Client: My target is a 60S ribosomal protein from Opisthokonta, possibly just one domain of it: MPKEIRDIKQFIEIARRKDARQARIKKVATKNGKTQTKFKLRCARYLYTLSVDDPDKAEKLQLGLPPGLEVAEITAKSKK

My starting binder is an antibody Fv: VH: EVQLVESGGGLVQPGGSLRLSCAASGFTFSNSFMSWVRQAPGKGLEWVSLIGKSGKADYADSVKGRFIISRDNSKNTLYLQMNSLRAEDTAVYYCARISKGSKMDVWGQGTTVTVSS VL: DIQLTQSPSFLSASVGDRVTITCRASQGGSFFMAWYQQKPGKAPKLLIYGDDYLDSGVPSRFSGSGSGTEFKLTISSLQPEDFATYYCQQDPFLSGYTFGQGTRLEIK

Backbone model:
Amino acid sequence: MPKEIRDIKQFIEIARRKDARQARIKKVATKNGKTQTKFKLRCARYLYTLSVDDPDKAEKLQLGLPPGLEVAEITAKSKK
Amino acid sequence: EVQLVESGGGLVQPGGSLRLSCAASGFTFSNSFMSWVRQAPGKGLEWVSLIGKSGKADYADSVKGRFIISRDNSKNTLYLQMNSLRAEDTAVYYCARISKGSKMDVWGQGTTVTVSS
Amino acid sequence: DIQLTQSPSFLSASVGDRVTITCRASQGGSFFMAWYQQKPGKAPKLLIYGDDYLDSGVPSRFSGSGSGTEFKLTISSLQPEDFATYYCQQDPFLSGYTFGQGTRLEIK
């Protein structure tokens, strides 16, 4: 089951754990015409999720992910 | 080749204003976070400001309300408008690119600002 | 606000020595450390990011280590070209970069 995280600092702390396997990043349109960025972090036990409304904060968070963490950006053209 | 070139430094009186420019080349400027970092004579590095892709800015407390960072993506140029200058603003000002890993991986050569009577 | 304190502030060593520079953060947590080298009259150069990743083209004698509040830069065999000032830096993720005060390394 997904575990929702609201604190960006807490999310980064989880991403630094040894059991963090992959982050997935998806931009979704909201009803207001704005873009929300969802981060999903797969760890051994849980899938942690964070939603970021501010696109600059979202990009800053993406820049700050651990360099060794596998990151997949999900776009309309993103396929296997 | 990725390159950053600062300009606009000079001698200015306290209370005066000065605008610095940083010309970027060799990368997609509009996709990068950018930063200003300064170094007073004989002192260490001090972060000044950063600007995101959308133009949202953050500032060090020491310059907040006096300095304005901006960017013109059509000209591949980063700016720093410095107002109400003080003697402690005397420094070499570097622009830097922020890349994956939150690292400042490309720096310009710096431009010198001297605030003196 | 995170404050970074480097030790020592000044270091004199011989070619071939192993040297270690320590950076202590006023609070621990989710921060990554970066290390920069600066030679007189030049812009800083990135050495280490993400605590222990070497930037491209940086000699393997440089390494980063640490976690929490204490981080170290190690030069395993000092070379004459390593004369410089070294700065640690917390990443800008949460807002505001912070640099340490610097460590000046001179070669005997």

Where does it sit?

Consultant: On two helical stretches of the target, around I8 to R16 and D56 to G64, and the loop carrying P66 and P67. Every structure and binding outcome here comes from computation rather than measurement. Binder residues are marked heavy or light, unmarked ones are the target's, and numbering is sequential along each chain.

Client: Heavy K100 grazes L63, light Y49 rests on P67, and light L94 grazes K60. Can I order heavy K100W, light Y49R and light L94D without worrying about losing binding?

Consultant: No, predicted binding drops. Heavy W100 reaches P67 and light D94 forms a salt bridge with K9, but light R49 leaves P67 and heavy D58 loses its salt bridge with K60. Those losses may outweigh the gains.

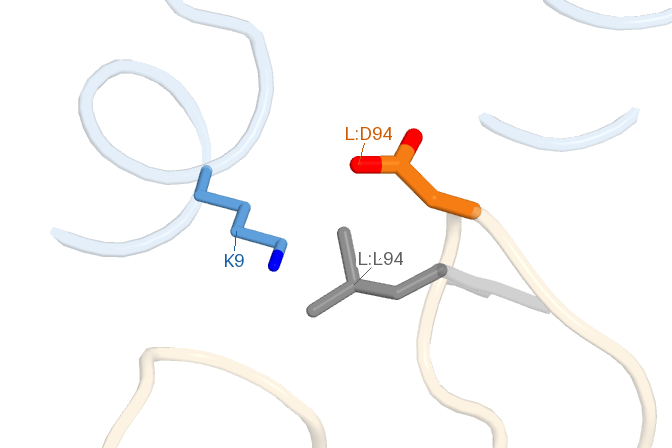
Light L94D beside target K9, with the old side chain gray, the new one orange and target residues blue. Here and below, any dashes link polar atoms that lie close in one sampled model; some don't hold up in repeat predictions, and the text doesn't count them.

Client: Heavy G101 hydrogen-bonds to L63, backbone to backbone, while light Y49 and Y53 lie against P67. What's the verdict on heavy G101R with light Y49F and Y53F?

Consultant: Unfavorable: weaker predicted binding. Those contacts persist, and heavy R101 adds packing on P66 and P67, so the contacts don't explain the drop.

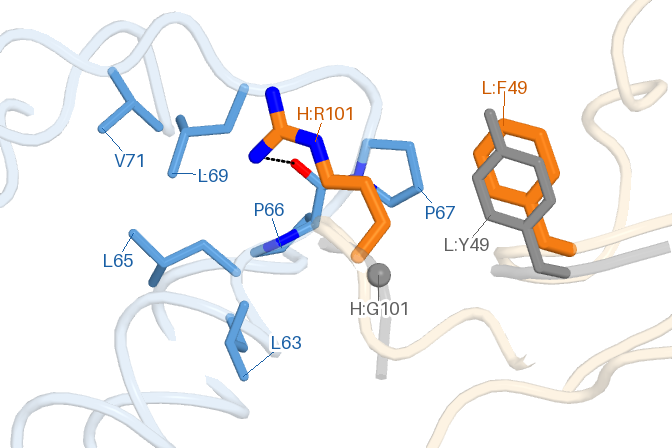
Heavy G101R and light Y49F near target L63, P66 and P67.

Client: Heavy S102 also shares a backbone hydrogen bond with L63. Could heavy S102D give a tighter hold?

Consultant: No, the modelled hold is far looser, with no reliable placement of the binder. A carboxylate may be costly to bury so near the target's backbone.

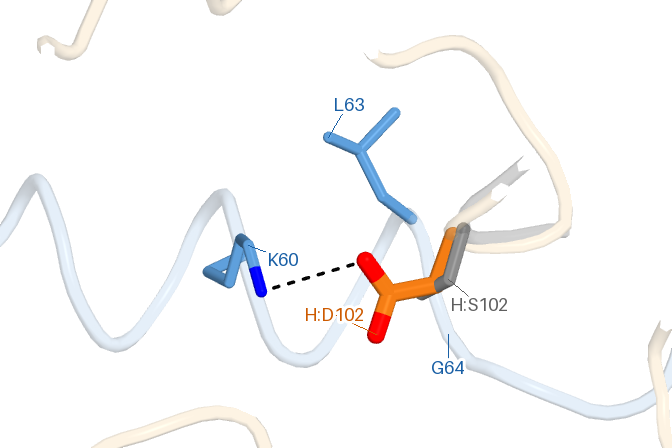
Heavy S102D with target K60, L63 and G64.

Client: Can I safely order heavy S102G, light Y53D and light L94F? The old residues bond to L63, lean on P67 and brush K60, respectively.

Consultant: No, expect binding to fall sharply. No trustworthy pose emerges. A floppier heavy loop or the loss of a ring against proline could contribute, but this candidate can't separate them.

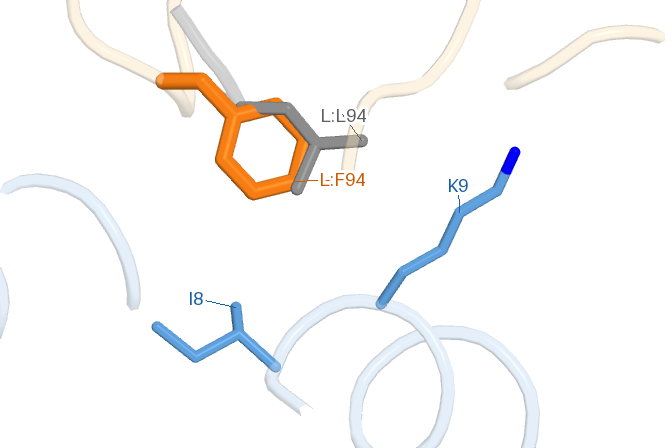
Light L94F near target I8 and K9.

Client: Light S30 touches I12, light F93 nestles among I8, I12, K60 and L61, and light L94 skims K60. What's the verdict on light S30W, F93D and L94D?

Consultant: Much weaker predicted binding, with the pose left uncertain. Putting a charge where light F93 covers a largely hydrophobic patch is my main suspect, though it isn't isolated.

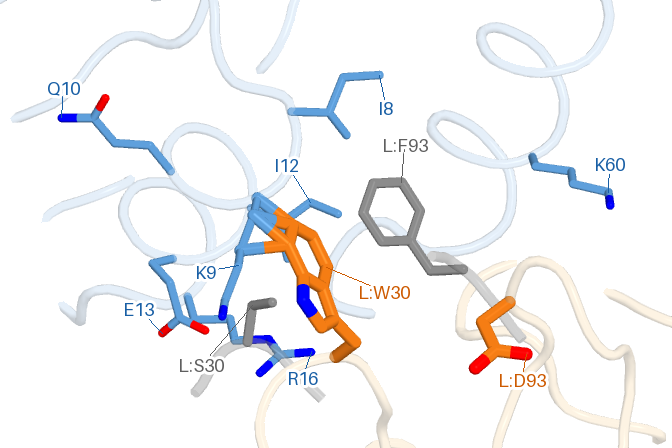
Light S30W and F93D with target I8, I12, R16 and K60.

Client: Heavy K53 only just reaches E59, as light P92 and L94 do K60. Could heavy K53Y with light P92D and L94H tighten the hold?

Consultant: No, the computed hold stays similar. Heavy Y53 packs against E59, light D92 has no lasting contact, and light H94 brushes I8 and K9. These peripheral positions seem to tolerate the changes, and the starting design remains the current lead.

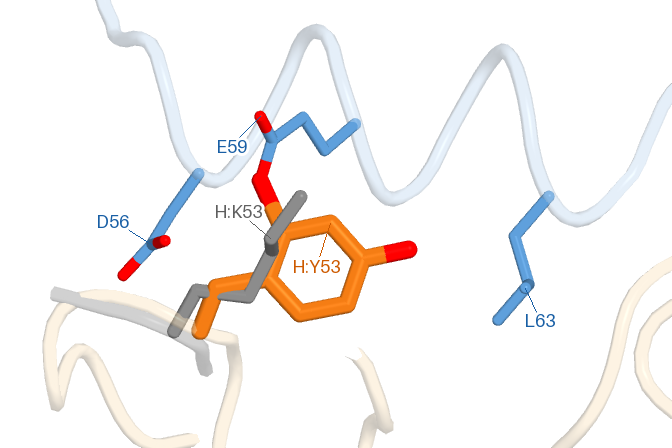
Heavy K53Y near target D56, E59 and L63.

Client: Heavy G52 makes no consistent contact. Can I order heavy G52S without losing binding?

Consultant: Yes, binding is predicted to improve, making this the current lead. The pose shifts, heavy S52 and S54 both hydrogen-bond to E59, and heavy K100 meets P67. A small hydroxyl probably suits that carboxylate well enough to offset lost light-chain packing on L61 and P66.

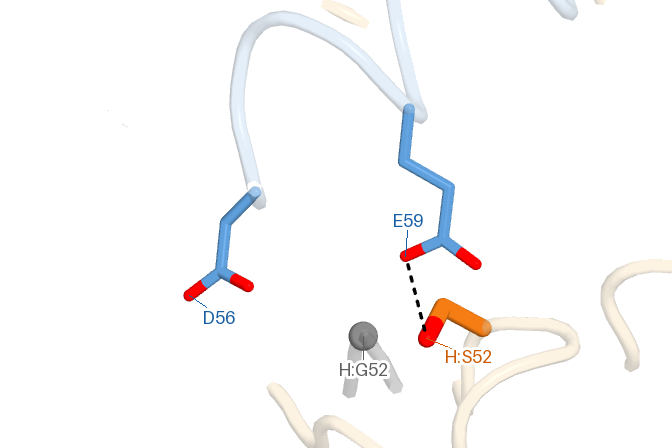
Heavy G52S beside target D56 and E59.

Client: Heavy F33 lies across E59, K60 and L63. What's the verdict on heavy F33D?

Consultant: Strongly unfavorable: far weaker predicted binding and no dependable pose. The ring probably covers L63 and the aliphatic stems of E59 and K60, whereas aspartate offers little surface and brings negative charge toward E59.

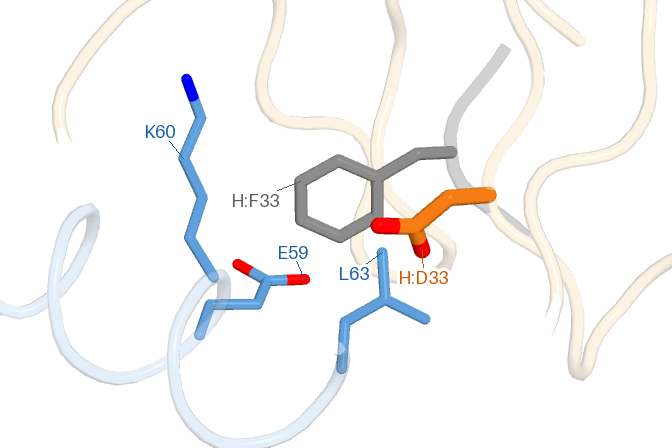
Heavy F33D with target E59, K60 and L63.

Client: In the current lead, heavy S99 grazes L63, light D51 pairs with K9 near the like-charged E13, and light Y53 touches R16 and P66. Could heavy S99L with light D51W and Y53W grip more tightly?

Consultant: No, the modelled grip loosens. Heavy L99 still only grazes L63, both tryptophans lie against R16, and light W53 keeps P66. The added bulk may not repay the lost salt bridge.

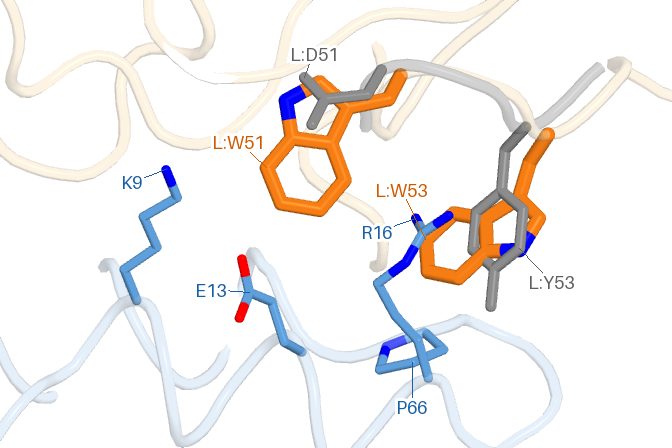
Light Y53W and D51W near target K9, E13, R16 and P66.

Client: Can I safely order light Y53F alone, given that tyrosine's contact with R16 and P66?

Consultant: Yes, predicted binding holds steady. Light F53 keeps R16, though not P66, suggesting the hydroxyl matters little in this pose. The current lead retains tyrosine.

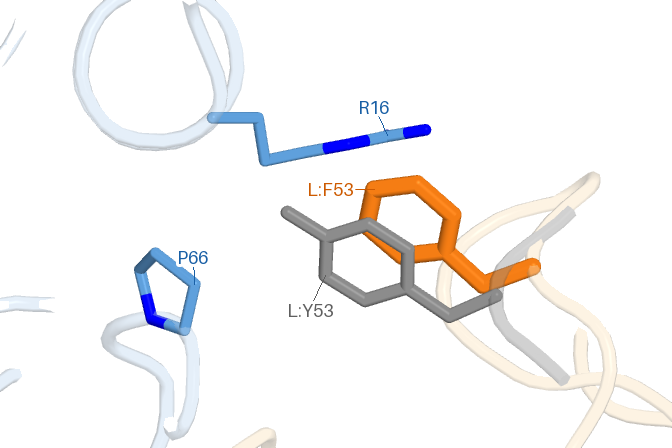
Light Y53F beside target R16 and P66.

Client: Light F32 covers K9, I12 and E13, light G50's backbone bonds to R16, and light Y53 meets R16 and P66. What's the verdict on light F32Q, G50D and Y53W?

Consultant: Unfavorable: computed binding weakens. In a shifted pose, light Q32 bonds to G64's backbone, light D50 pairs with R16, and light W53 covers P67 and G68. The cost may lie elsewhere: light D52 loses a salt bridge with R16, heavy G101 a backbone bond with L65, and heavy K100 its contact with P67.

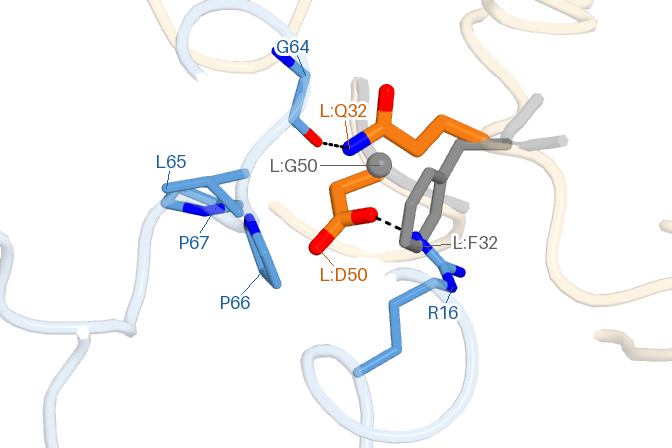
Light F32Q and G50D near target R16, G64 and P67, with the old binder laid onto the new pose.

Client: Heavy S52 and S54 bond to E59, and light Y49 sits on P67. Could heavy S52K, heavy S54Y and light Y49F strengthen the hold?

Consultant: No, expect a looser hold. Heavy K52 gains a salt bridge with D56 but approaches the positive K60, heavy Y54 scarcely reaches E59, and light F49 keeps P67. Repulsion and the missing E59 hydrogen bonds are plausible causes.

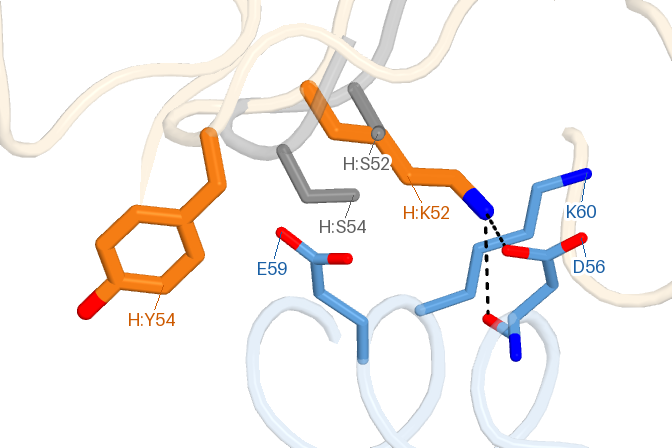
Heavy S52K and S54Y with target D56, E59 and K60.

Client: Heavy K56 leans on D56, heavy G101 has backbone bonds with L63 and L65, and light F32 covers K9, I12 and E13. Can I order heavy K56S, heavy G101N and light F32L without sacrificing binding?

Consultant: Yes, predicted binding improves, and this candidate becomes the current lead. Heavy S56 hydrogen-bonds to D56. Heavy N101 keeps the L63 bond, bonds to L65's backbone and touches P67, while light L32 meets R16 and P66. The pose shifts, giving up the E59 hydrogen bonds but adding light-chain bonds to R16 and G68. Short polar side chains may fit well here, though no single change can take the credit.

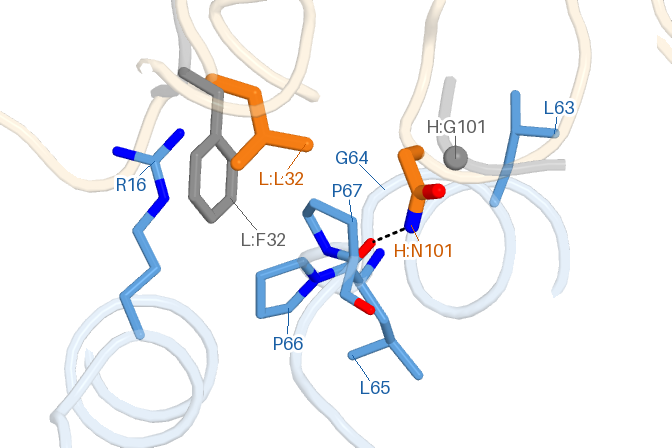
Light F32L and heavy G101N near target R16 and L63 to P67, with the old binder laid onto the new pose.

Client: Heavy S102 still bonds to L63's backbone. What's the verdict on heavy S102D in this setting?

Consultant: Weaker predicted binding, though less drastically than before. The backbone bond survives, which suggests the trouble is aspartate's charge or size.

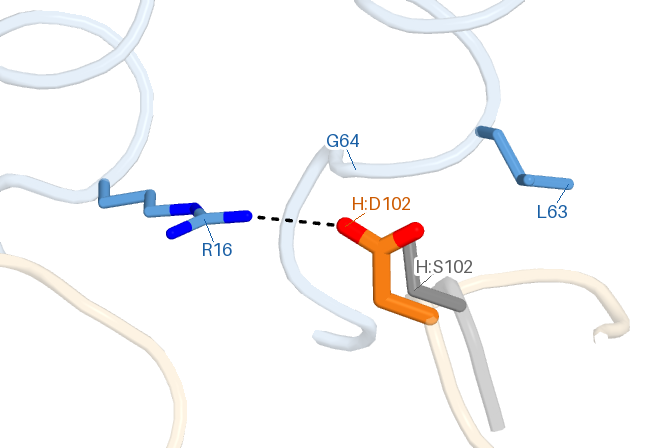
Heavy S102D near target R16, L63 and G64.

Client: Light S30 touches I12 and E13, and its backbone bonds to R16. Could light S30Y give a tighter hold?

Consultant: No, the modelled hold is about the same. Light Y30 spreads over K9, I12 and E13 but drops the R16 bond, perhaps an even trade. The current lead stands.

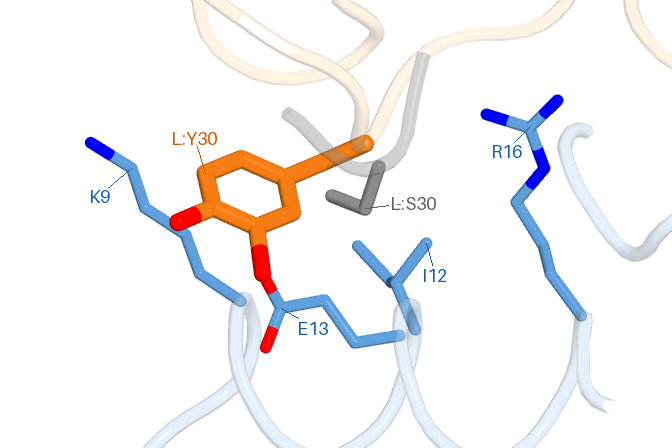
Light S30Y with target K9, I12, E13 and R16.

Client: Heavy S54 now skims E59, light L32 rests against R16 and P66, and light L94 brushes K57 and K60. Can I safely order heavy S54G with light L32P and L94R?

Consultant: No, binding is expected to drop. Heavy G54 and light R94 stay marginal, while light P32 loses P66 and hardly reaches R16. Proline may cost packing and constrain the loop, although the other changes could contribute.

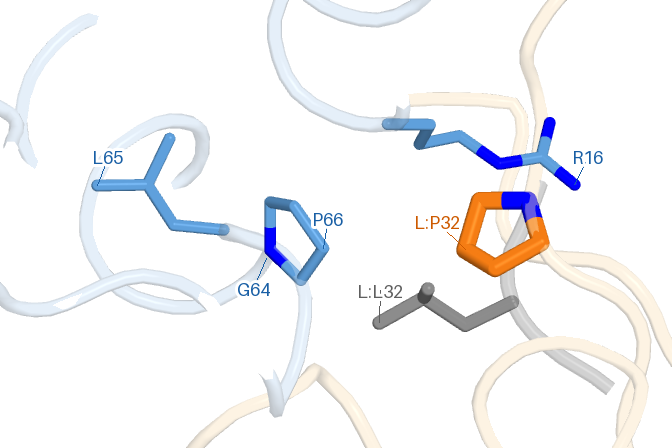
Light L32P near target R16, G64, L65 and P66.

Client: Light G29 makes glancing contact with R16. What's the verdict on light G29S?

Consultant: Indifferent: no real change in predicted binding, so it isn't kept. Light S29 remains marginal. Light D51 gains a salt bridge with R16 as light L32 loses touch with it, which may balance out.

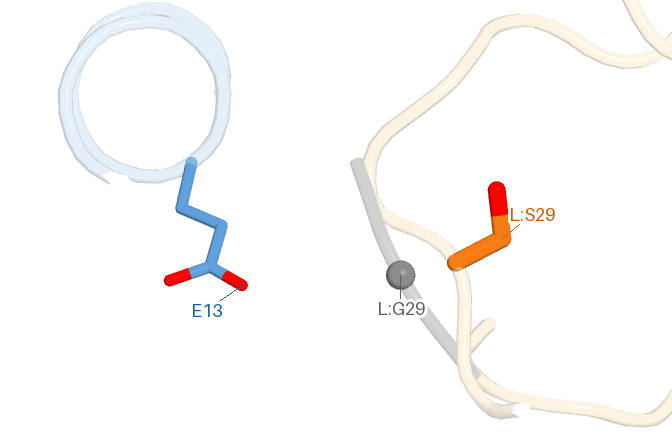
Light G29S beside target E13.

Client: Light S30 contacts I12, E13 and R16, light L32 meets R16 and P66, and light P92 has no stable partner. Could light S30Y, L32N and P92D tighten the hold?

Consultant: Yes, the predicted hold is tighter, and this becomes the current lead. Light Y30 covers K9 and I12, light N32 hydrogen-bonds to R16 and G64's backbone, and light D92 has no lasting contact. Heavy S52 and S54 regain their bonds to E59. Since light S30Y and P92D each appear in neutral candidates, asparagine bridging the two helices is a tempting explanation, but the combination may be what matters.

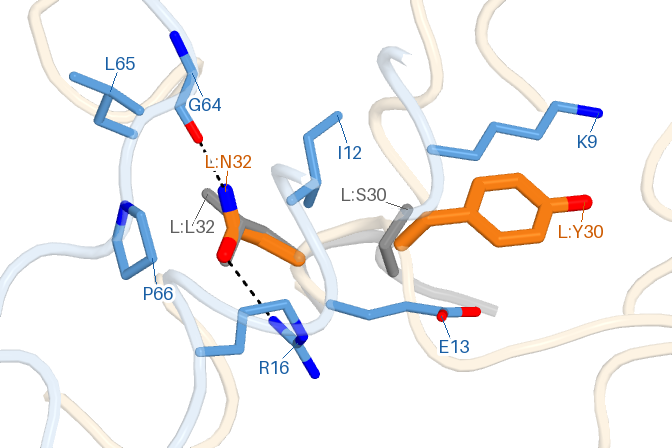
Light S30Y and L32N with target K9, I12, R16 and G64.

Client: Which design comes out best overall?

Consultant: That one, with far stronger predicted binding than the start. It carries heavy G52S, K56S and G101N, plus light S30Y, F32N and P92D: VH: EVQLVESGGGLVQPGGSLRLSCAASGFTFSNSFMSWVRQAPGKGLEWVSLISKSGSADYADSVKGRFIISRDNSKNTLYLQMNSLRAEDTAVYYCARISKNSKMDVWGQGTTVTVSS VL: DIQLTQSPSFLSASVGDRVTITCRASQGGYFNMAWYQQKPGKAPKLLIYGDDYLDSGVPSRFSGSGSGTEFKLTISSLQPEDFATYYCQQDDFLSGYTFGQGTRLEIK

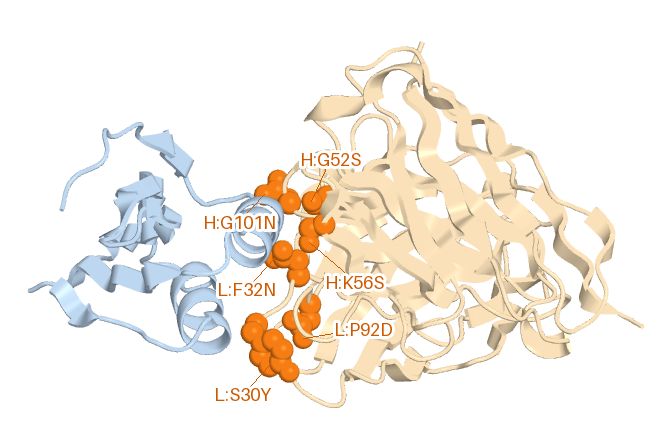
The final complex, with the target pale blue, the binder pale orange and side chains that differ from the start as orange spheres.

Client: So what does this target want from a binder?

Consultant: The predictions favor aromatic cover at heavy F33 over E59, K60 and L63, probably also at light F93 by K60 and L61, and at light Y49 and Y53 against P67. Around these they favor short polar side chains: serines at heavy 52, 54 and 56 for E59 and D56, asparagine at heavy 101 along the target's backbone, and asparagine at light 32 between R16 and G64. Heavy S102 stays beside L63, while heavy D58 and light D51 pair with K60 and R16.

They argue most clearly against aspartate at heavy 33 or 102. With less certainty, because the changes come in groups, they also disfavor aspartate at light 93, proline at light 32 and bulky residues at heavy 52 and 54.